Researcher: The surface this minibinder covers lies on a DsrE family protein from Pseudomonadota, spanning one helix and the neighbouring strands and loops.

The target sequence is: MLLITVSRPRSESVLRNLLGACRRKSCDVSVFFTGRGVQLLEDNEVLHALGDIKEAVACADSWKASYQFDCPVTSGSQTDHSRLIGEAQHVVSL

The 70-residue starting binder is: SAMERFAREANRMIAEAAANPGIDADAVLRTIEGRSADVEGGNDDPEKHRMFDDVFDSLVQLLRDRDAAQ

Structure prediction before any mutation:
């Protein structure tokens, strides 16, 4: 399994391209959003790309720091991030 | 064109990393991400979309091959 950790803004295009490639190559992928990386969840094309993957989780604290409406993906914590890292064979940071 | 140069150089970097396990695949991704921002200005170009797909398919294949080589 590949884990993509998204901690910075403005990576929507790269994330969509990586998720598309993972689907085409039948690579299991999960995404964890933290820090300003949660801003990518404002992009509807990002949300569409996340619909087919194994797991998408956003840090609840990071989400609540920026937004007042419900998180569009599973809300989680650094405990979930640590679990996903332990499950991953590779971790990519965006 | 800028897109053709991007694709040529990105594919070259991925191929070098595939041949040399000492090359950090995350560093290759970060370089490709940075260079892709320089050429993404034509959002409606289908040729550009295919070039990005080819680059990222190769990058994911590099990561999978490193998994298999453990």
């Amino acid at each position: 399994m590949l884990l993509i950790t998204v901690s910075r803004p403005r990576s929507e295009s790269v994330l969509r391209n990586l998720l598309g490639a993972c689907r085409r190559k039948s690579c299991d992928v999960s995404v964890f959003f933290t820090g300003r990386g949660v801003q990518l969840l404002e992009d509807n094309e990002v949300l569409h790309a996340l619909g087919d993957i194994k797991e998408a989780v956003a840090c609840a604290d990071s989400w609540k720091a920026s937004y007042q409406f419900d998180c569009p993906v599973t809300s989680g914590s650094q405990t979930d991030h640590s679990r996903l890292i332990g499950e991953a064979q590779h971790v990519v940071s965006l | 064109s800028a897109m053709e140069r991007f694709a040529r150089e990105a594919n070259r970097m991925i191929a070098e990393a595939a041949a040399n396990p000492g090359i950090d695949a995350d560093a290759v991704l970060r370089t490709i991400e940075g260079r892709s921002a320089d050429v993404e200005g034509g959002n409606d170009d289908p040729e550009k979309h295919r070039m990005f797909d080819d680059v990222f398919d190769s990058l994911v294949q590099l990561l999978r091959d490193r998994d298999a080589a453990q």

Modeller: Every structure and binding outcome here is computed, not measured. Each candidate makes replacements in the best binder so far, the incumbent, and is compared with it.

Researcher: Suppose D57M+R66N were present. Would this be a poorer binder?

Modeller: Yes, a far poorer one is predicted, with no reliable placement on the target. In binder helix 3, D57 forms a salt bridge with target R24, while R66 only grazes target H90. Losing the charge pair is a plausible cause, though neither replacement is isolated.

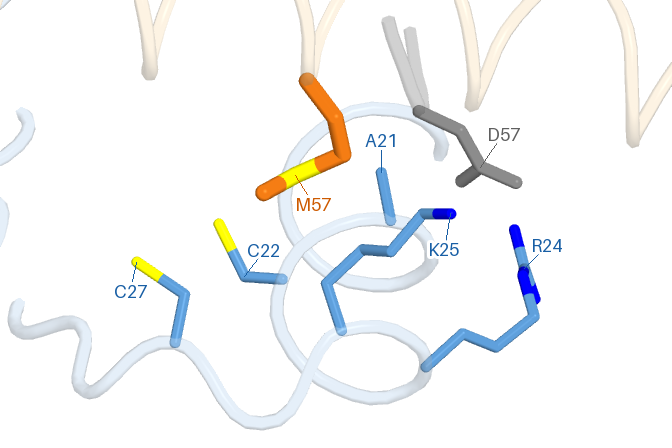
D57M near target R24 and K25, with the old side chain gray, the new one orange and target residues blue. Dashes in these pictures mark polar contacts in a single prediction; only those that persist from model to model count as bonds in the text.

Researcher: How does E33D+F56H change affinity?

Modeller: Predicted affinity is about unchanged, so the incumbent stays. In binder helix 2, the shorter D33 keeps target V14 but loses the salt bridge to target R8. H56 keeps target N17 but loses V14 and L18. These losses don't explain the even result.

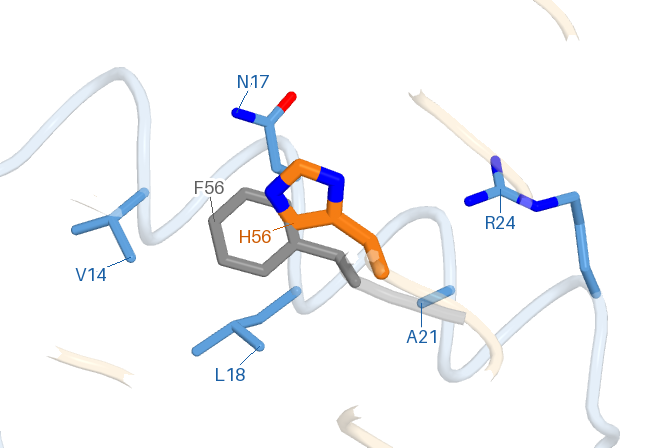
F56H beside target V14, N17 and L18.

Researcher: Which direction does affinity move with R64L+D67Q?

Modeller: Upward, in the prediction, making this the incumbent. L64 still rests against target C27, without arginine's hydrogen bond to the target K25 backbone. Q67 loses a hydrogen bond to target H90 and only brushes it and Q89. Elsewhere, binder E40 gains a hydrogen bond to target N17. Leucine may suit the nonpolar cysteine, but the credit belongs to the pair.

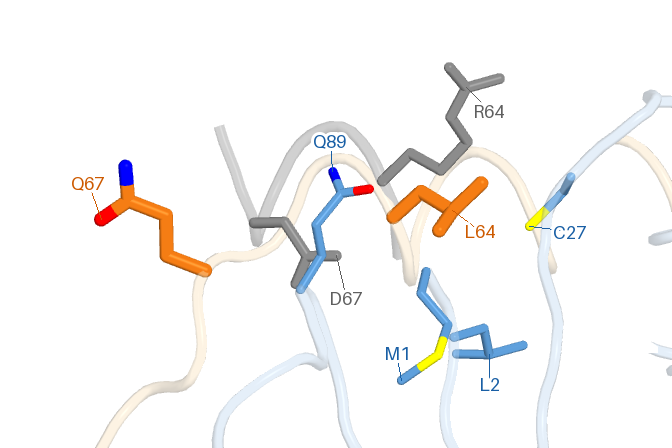
R64L+D67Q near target C27 and Q89, with the old binder superimposed on the new pose.

Researcher: Might D54N+F56L make it a weaker binder?

Modeller: Yes, weaker as modelled. Position 54 has no lasting target contact either way, and L56 meets target N17 as phenylalanine does. Neighbouring contacts shift: binder E40 loses its bond to target N17, and binder L63 trades target V92 for L2.

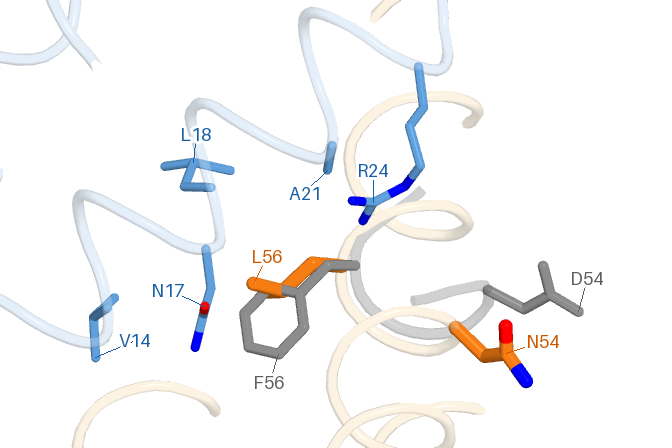
D54N+F56L with target N17, L18 and A21.

Researcher: Would E33N+F56V be a step backward?

Modeller: Yes, predicted binding worsens greatly. N33 still touches target V14, and V56 adds target L18 and A21 to N17, so the contacts don't explain it. Valine's branching near the backbone suits helices poorly, which may contribute.

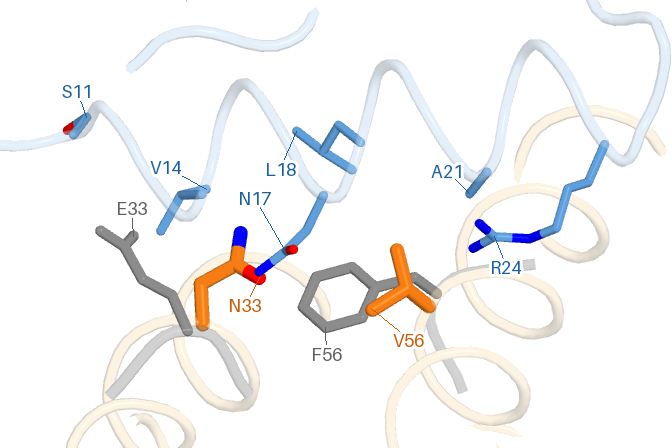
E33N+F56V near target V14, N17, L18 and A21.

Researcher: How would you describe the impact of L64F on binding?

Modeller: Negative, the prediction suggests. The ring keeps target C27 and also reaches M1 and L2. Added contact need not mean better fit, and phenylalanine may be awkwardly bulky here.

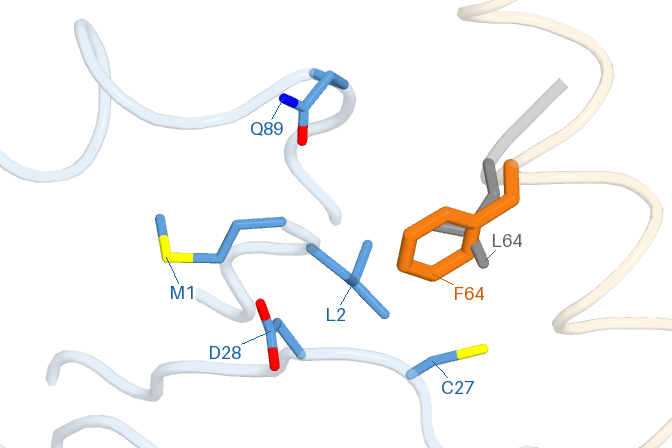
L64F beside target M1, L2 and C27.

Researcher: Suppose A37S were present. Would binding be poorer?

Modeller: Yes, it is expected to be. Neither residue holds a target contact, but binder E40 loses its hydrogen bond to target N17. Serine favors helices less than alanine and may unsettle helix 2.

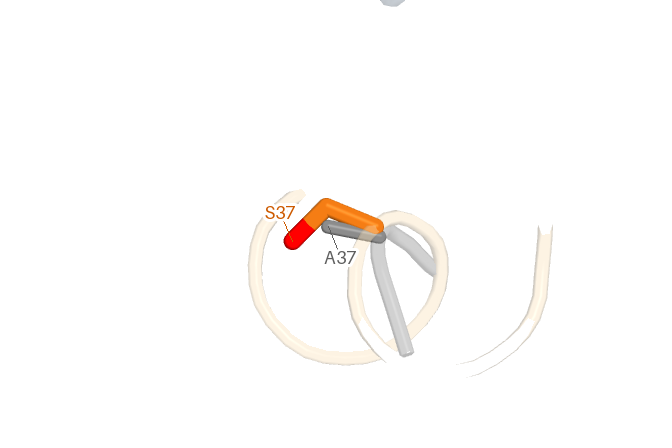
A37S, with no target residue near enough to draw.

Researcher: How does F56L alone change affinity?

Modeller: It lowers predicted affinity. L56 retains target N17, while binder V60 gains target C27 and binder L63 gains target L2. The contacts offer no clear reason for the decline.

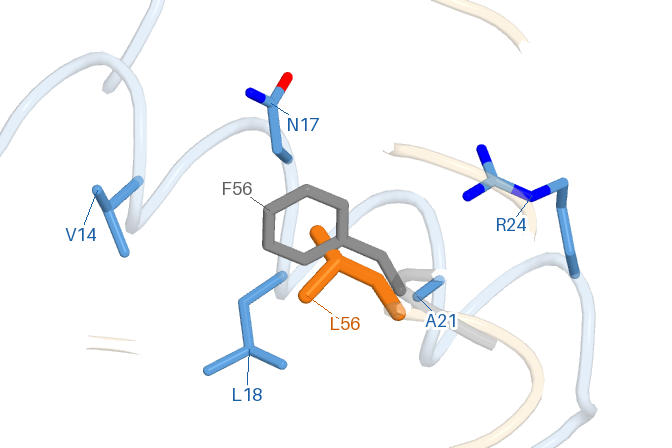
F56L near target N17, L18 and R24.

Researcher: Which way does affinity move with D57G+L63N?

Modeller: Steeply downward, as computed, and no dependable complex emerges. Glycine removes the acid that pairs with target R24 and may loosen the helix. Asparagine puts a polar group where leucine lies against target H90 and V92. Either could be responsible.

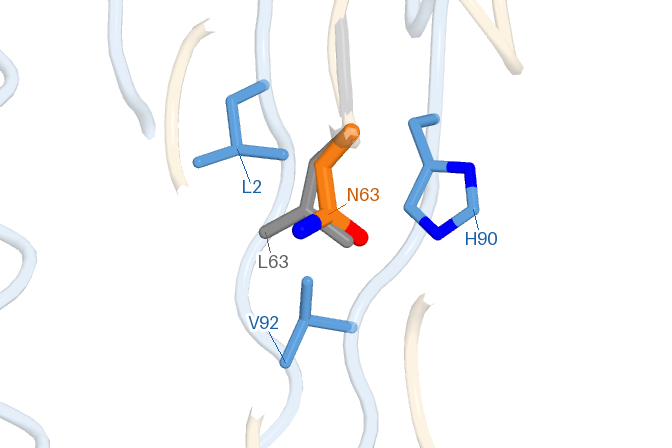
L63N near target L2, H90 and V92, with the candidate superimposed on the earlier pose.

Researcher: Can you tell me whether D26M weakens the binder?

Modeller: Not weaker, just about equivalent in the prediction, so it isn't kept. A hydrogen bond to target H90 gives way to nonpolar contact with target V92, perhaps an even trade.

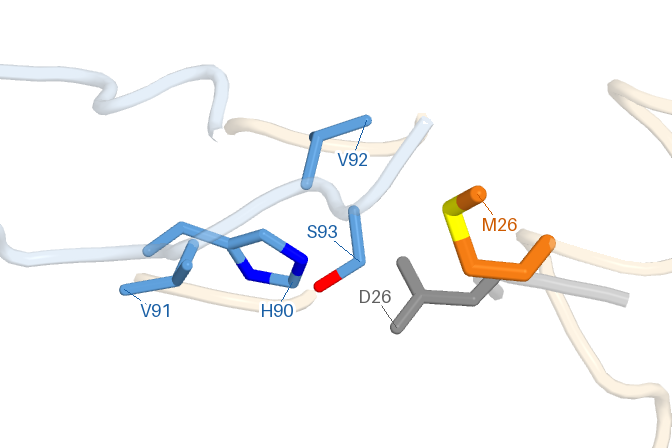
D26M beside target H90 and V92.

Researcher: Would E33I+G41E be a step backward?

Modeller: No, a predicted step forward, and the new incumbent. Where E33 touches target V14, I33 also reaches V92 and L94, a nonpolar patch that plausibly prefers isoleucine to a charge. Binder F56 regains target L18. Loop position 41 has no persistent contact before or after, though it could still contribute.

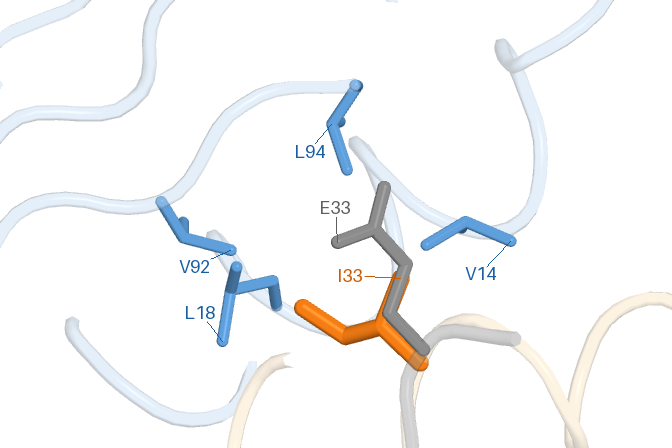
E33I near target V14, V92 and L94, with the old binder superimposed on the new pose.

Researcher: What is the impact of F52E+L63W on binding?

Modeller: Negative, as modelled. F52 only skims target N17, whereas E52 hydrogen-bonds to it. W63 keeps target L2 and H90, adds M1 and C27, and hydrogen-bonds to H90. The cost of burying a charge or accommodating a large ring may outweigh these gains.

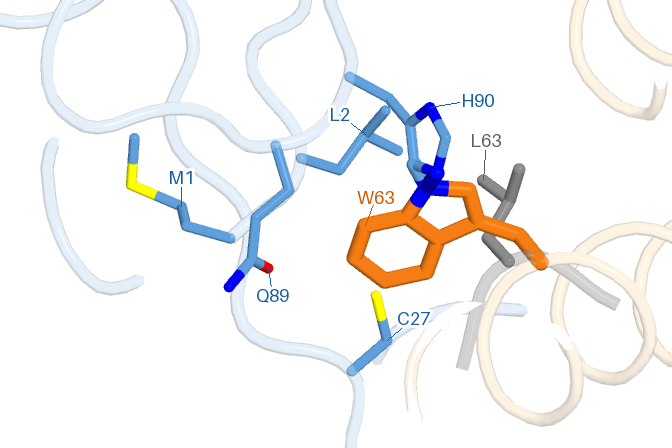
L63W among target M1, L2, C27 and H90.

Researcher: Suppose F56Y were present. Would the binder be poorer?

Modeller: No, it is predicted to be about as good, and the incumbent stands. Both rings lie against target N17 and L18, so the added hydroxyl seems tolerated without benefit.

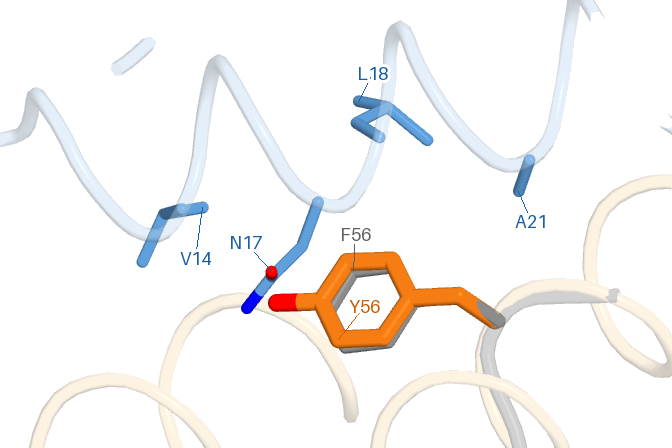
F56Y beside target N17 and L18.

Researcher: How does L29N+L64G change affinity?

Modeller: It sharply lowers computed affinity, leaving no trustworthy pose. In the incumbent, L29 covers target V92 and L64 covers target K25 and C27. Removing both leucines probably strips nonpolar support from both helices, though their shares can't be separated.

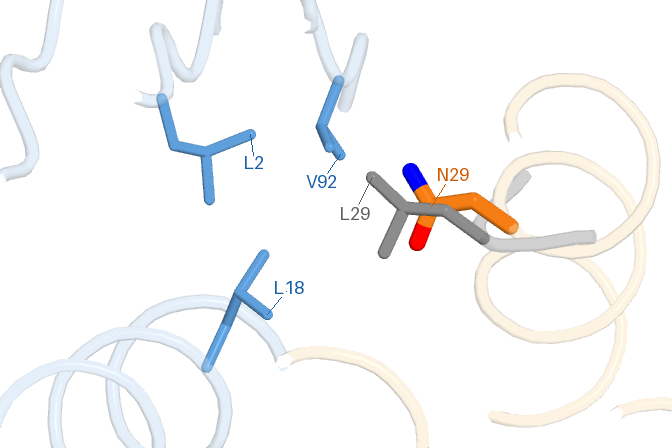
L29N near target L2, L18 and V92.

Researcher: Which direction does affinity take with V60H?

Modeller: Far downward in the prediction, with no convincing bound arrangement. V60 nestles among target A21, C22, K25 and C27. Histidine is probably too large and polar for that hollow.

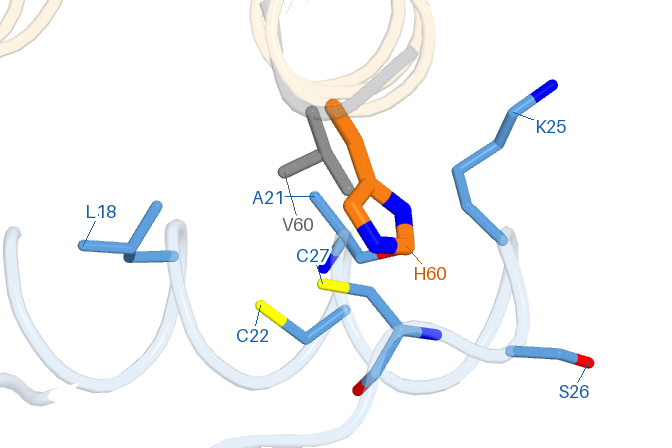
V60H near target A21, C22, K25 and C27, with the candidate superimposed on the earlier pose.

Researcher: I wonder whether F56L weakens the present incumbent.

Modeller: It is predicted to bind more strongly, in fact, and becomes the incumbent. L56 keeps target N17 but loses L18, while binder F52 regains target N17. The same replacement does harm before E33I+G41E, so its value appears to depend on that background, perhaps through altered seating of the helices.

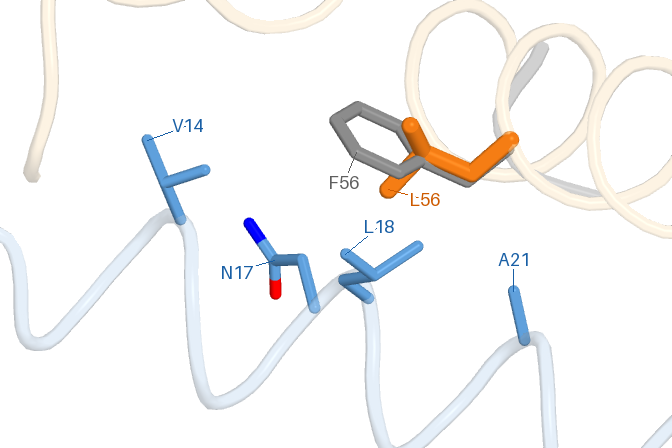
F56L beside target V14, N17, L18 and A21.

Researcher: Would S36F+L56V be a step backward?

Modeller: Yes, modelled binding worsens greatly. F36 presses on target V14, which serine hardly reaches. V56 swaps target N17 for L18 and A21, and binder D53 loses packing against target R24. Both candidates carrying V56 fare badly, which casts suspicion on valine without isolating it.

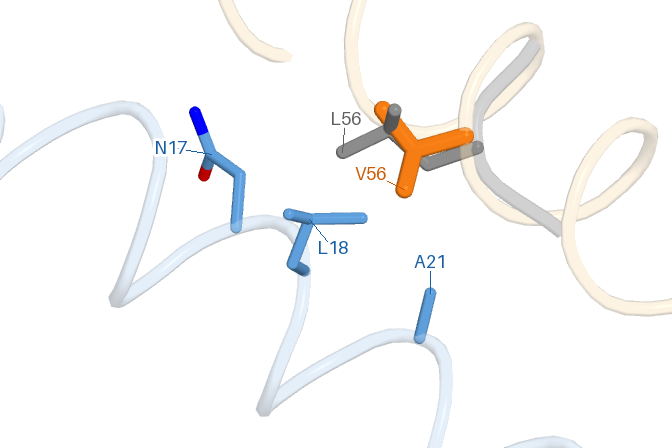
L56V near target N17, L18 and A21.

Researcher: How would you describe the impact of E40I?

Modeller: Positive, by prediction, so it is carried forward. E40 has no stable target contact at this stage, whereas I40 leans on target S13. Binder E41 now reaches target S11 and hydrogen-bonds to the backbone of target E12, despite their like charges. Removing the adjacent acid may help the binder's loop settle there.

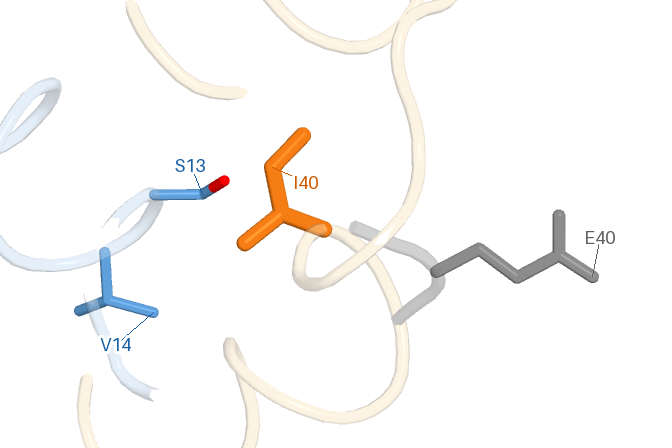
E40I near target S13 and V14, with the old binder superimposed on the new pose.

Researcher: Which design ranks best overall?

Modeller: The one carrying E33I+E40I+G41E+F56L+R64L+D67Q, predicted to bind far better than the start, with a confidently modelled interface.

Its sequence is: SAMERFAREANRMIAEAAANPGIDADAVLRTIIGRSADVIEGNDDPEKHRMFDDVLDSLVQLLLDRQAAQ

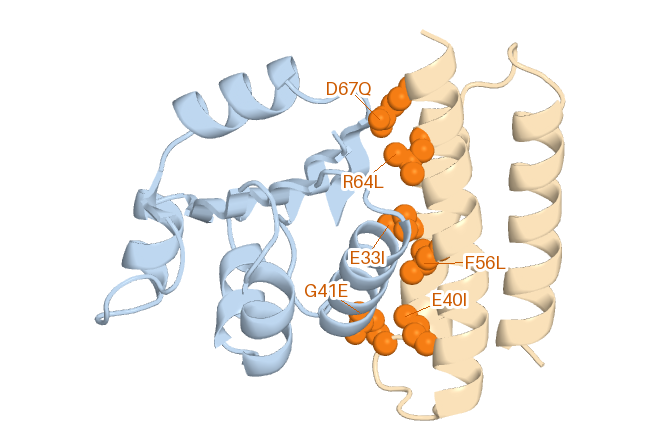
The whole final complex, with the target pale blue, the binder pale orange and side chains that differ from the start as orange spheres.

Researcher: What does this target want from a binder?

Modeller: The predictions favor aliphatic side chains of moderate size: binder V60 in the hollow around target A21 and C22, L64 against target K25 and C27, L63 on target H90, L29 and I33 on target V92, and I40 on target S13. Position 56, facing target N17 and L18, takes leucine or an aromatic ring depending on its surroundings, with leucine preferred once I33 and E41 are present.

Around these, the favored design has polar partners: binder D53 and D57 pair with target R24, Q61 hydrogen-bonds to target K25, and E41 meets the backbone at the start of the target helix.

The predictions argue against histidine at 60, phenylalanine at 64 and serine at 37. On evidence from paired replacements only, they also discourage valine at 56, tryptophan at 63, losing the acid at 57, and exchanging the leucines at 29, 63 or 64 for asparagine or glycine. They seem to reward a comfortable fit more than extra contacts.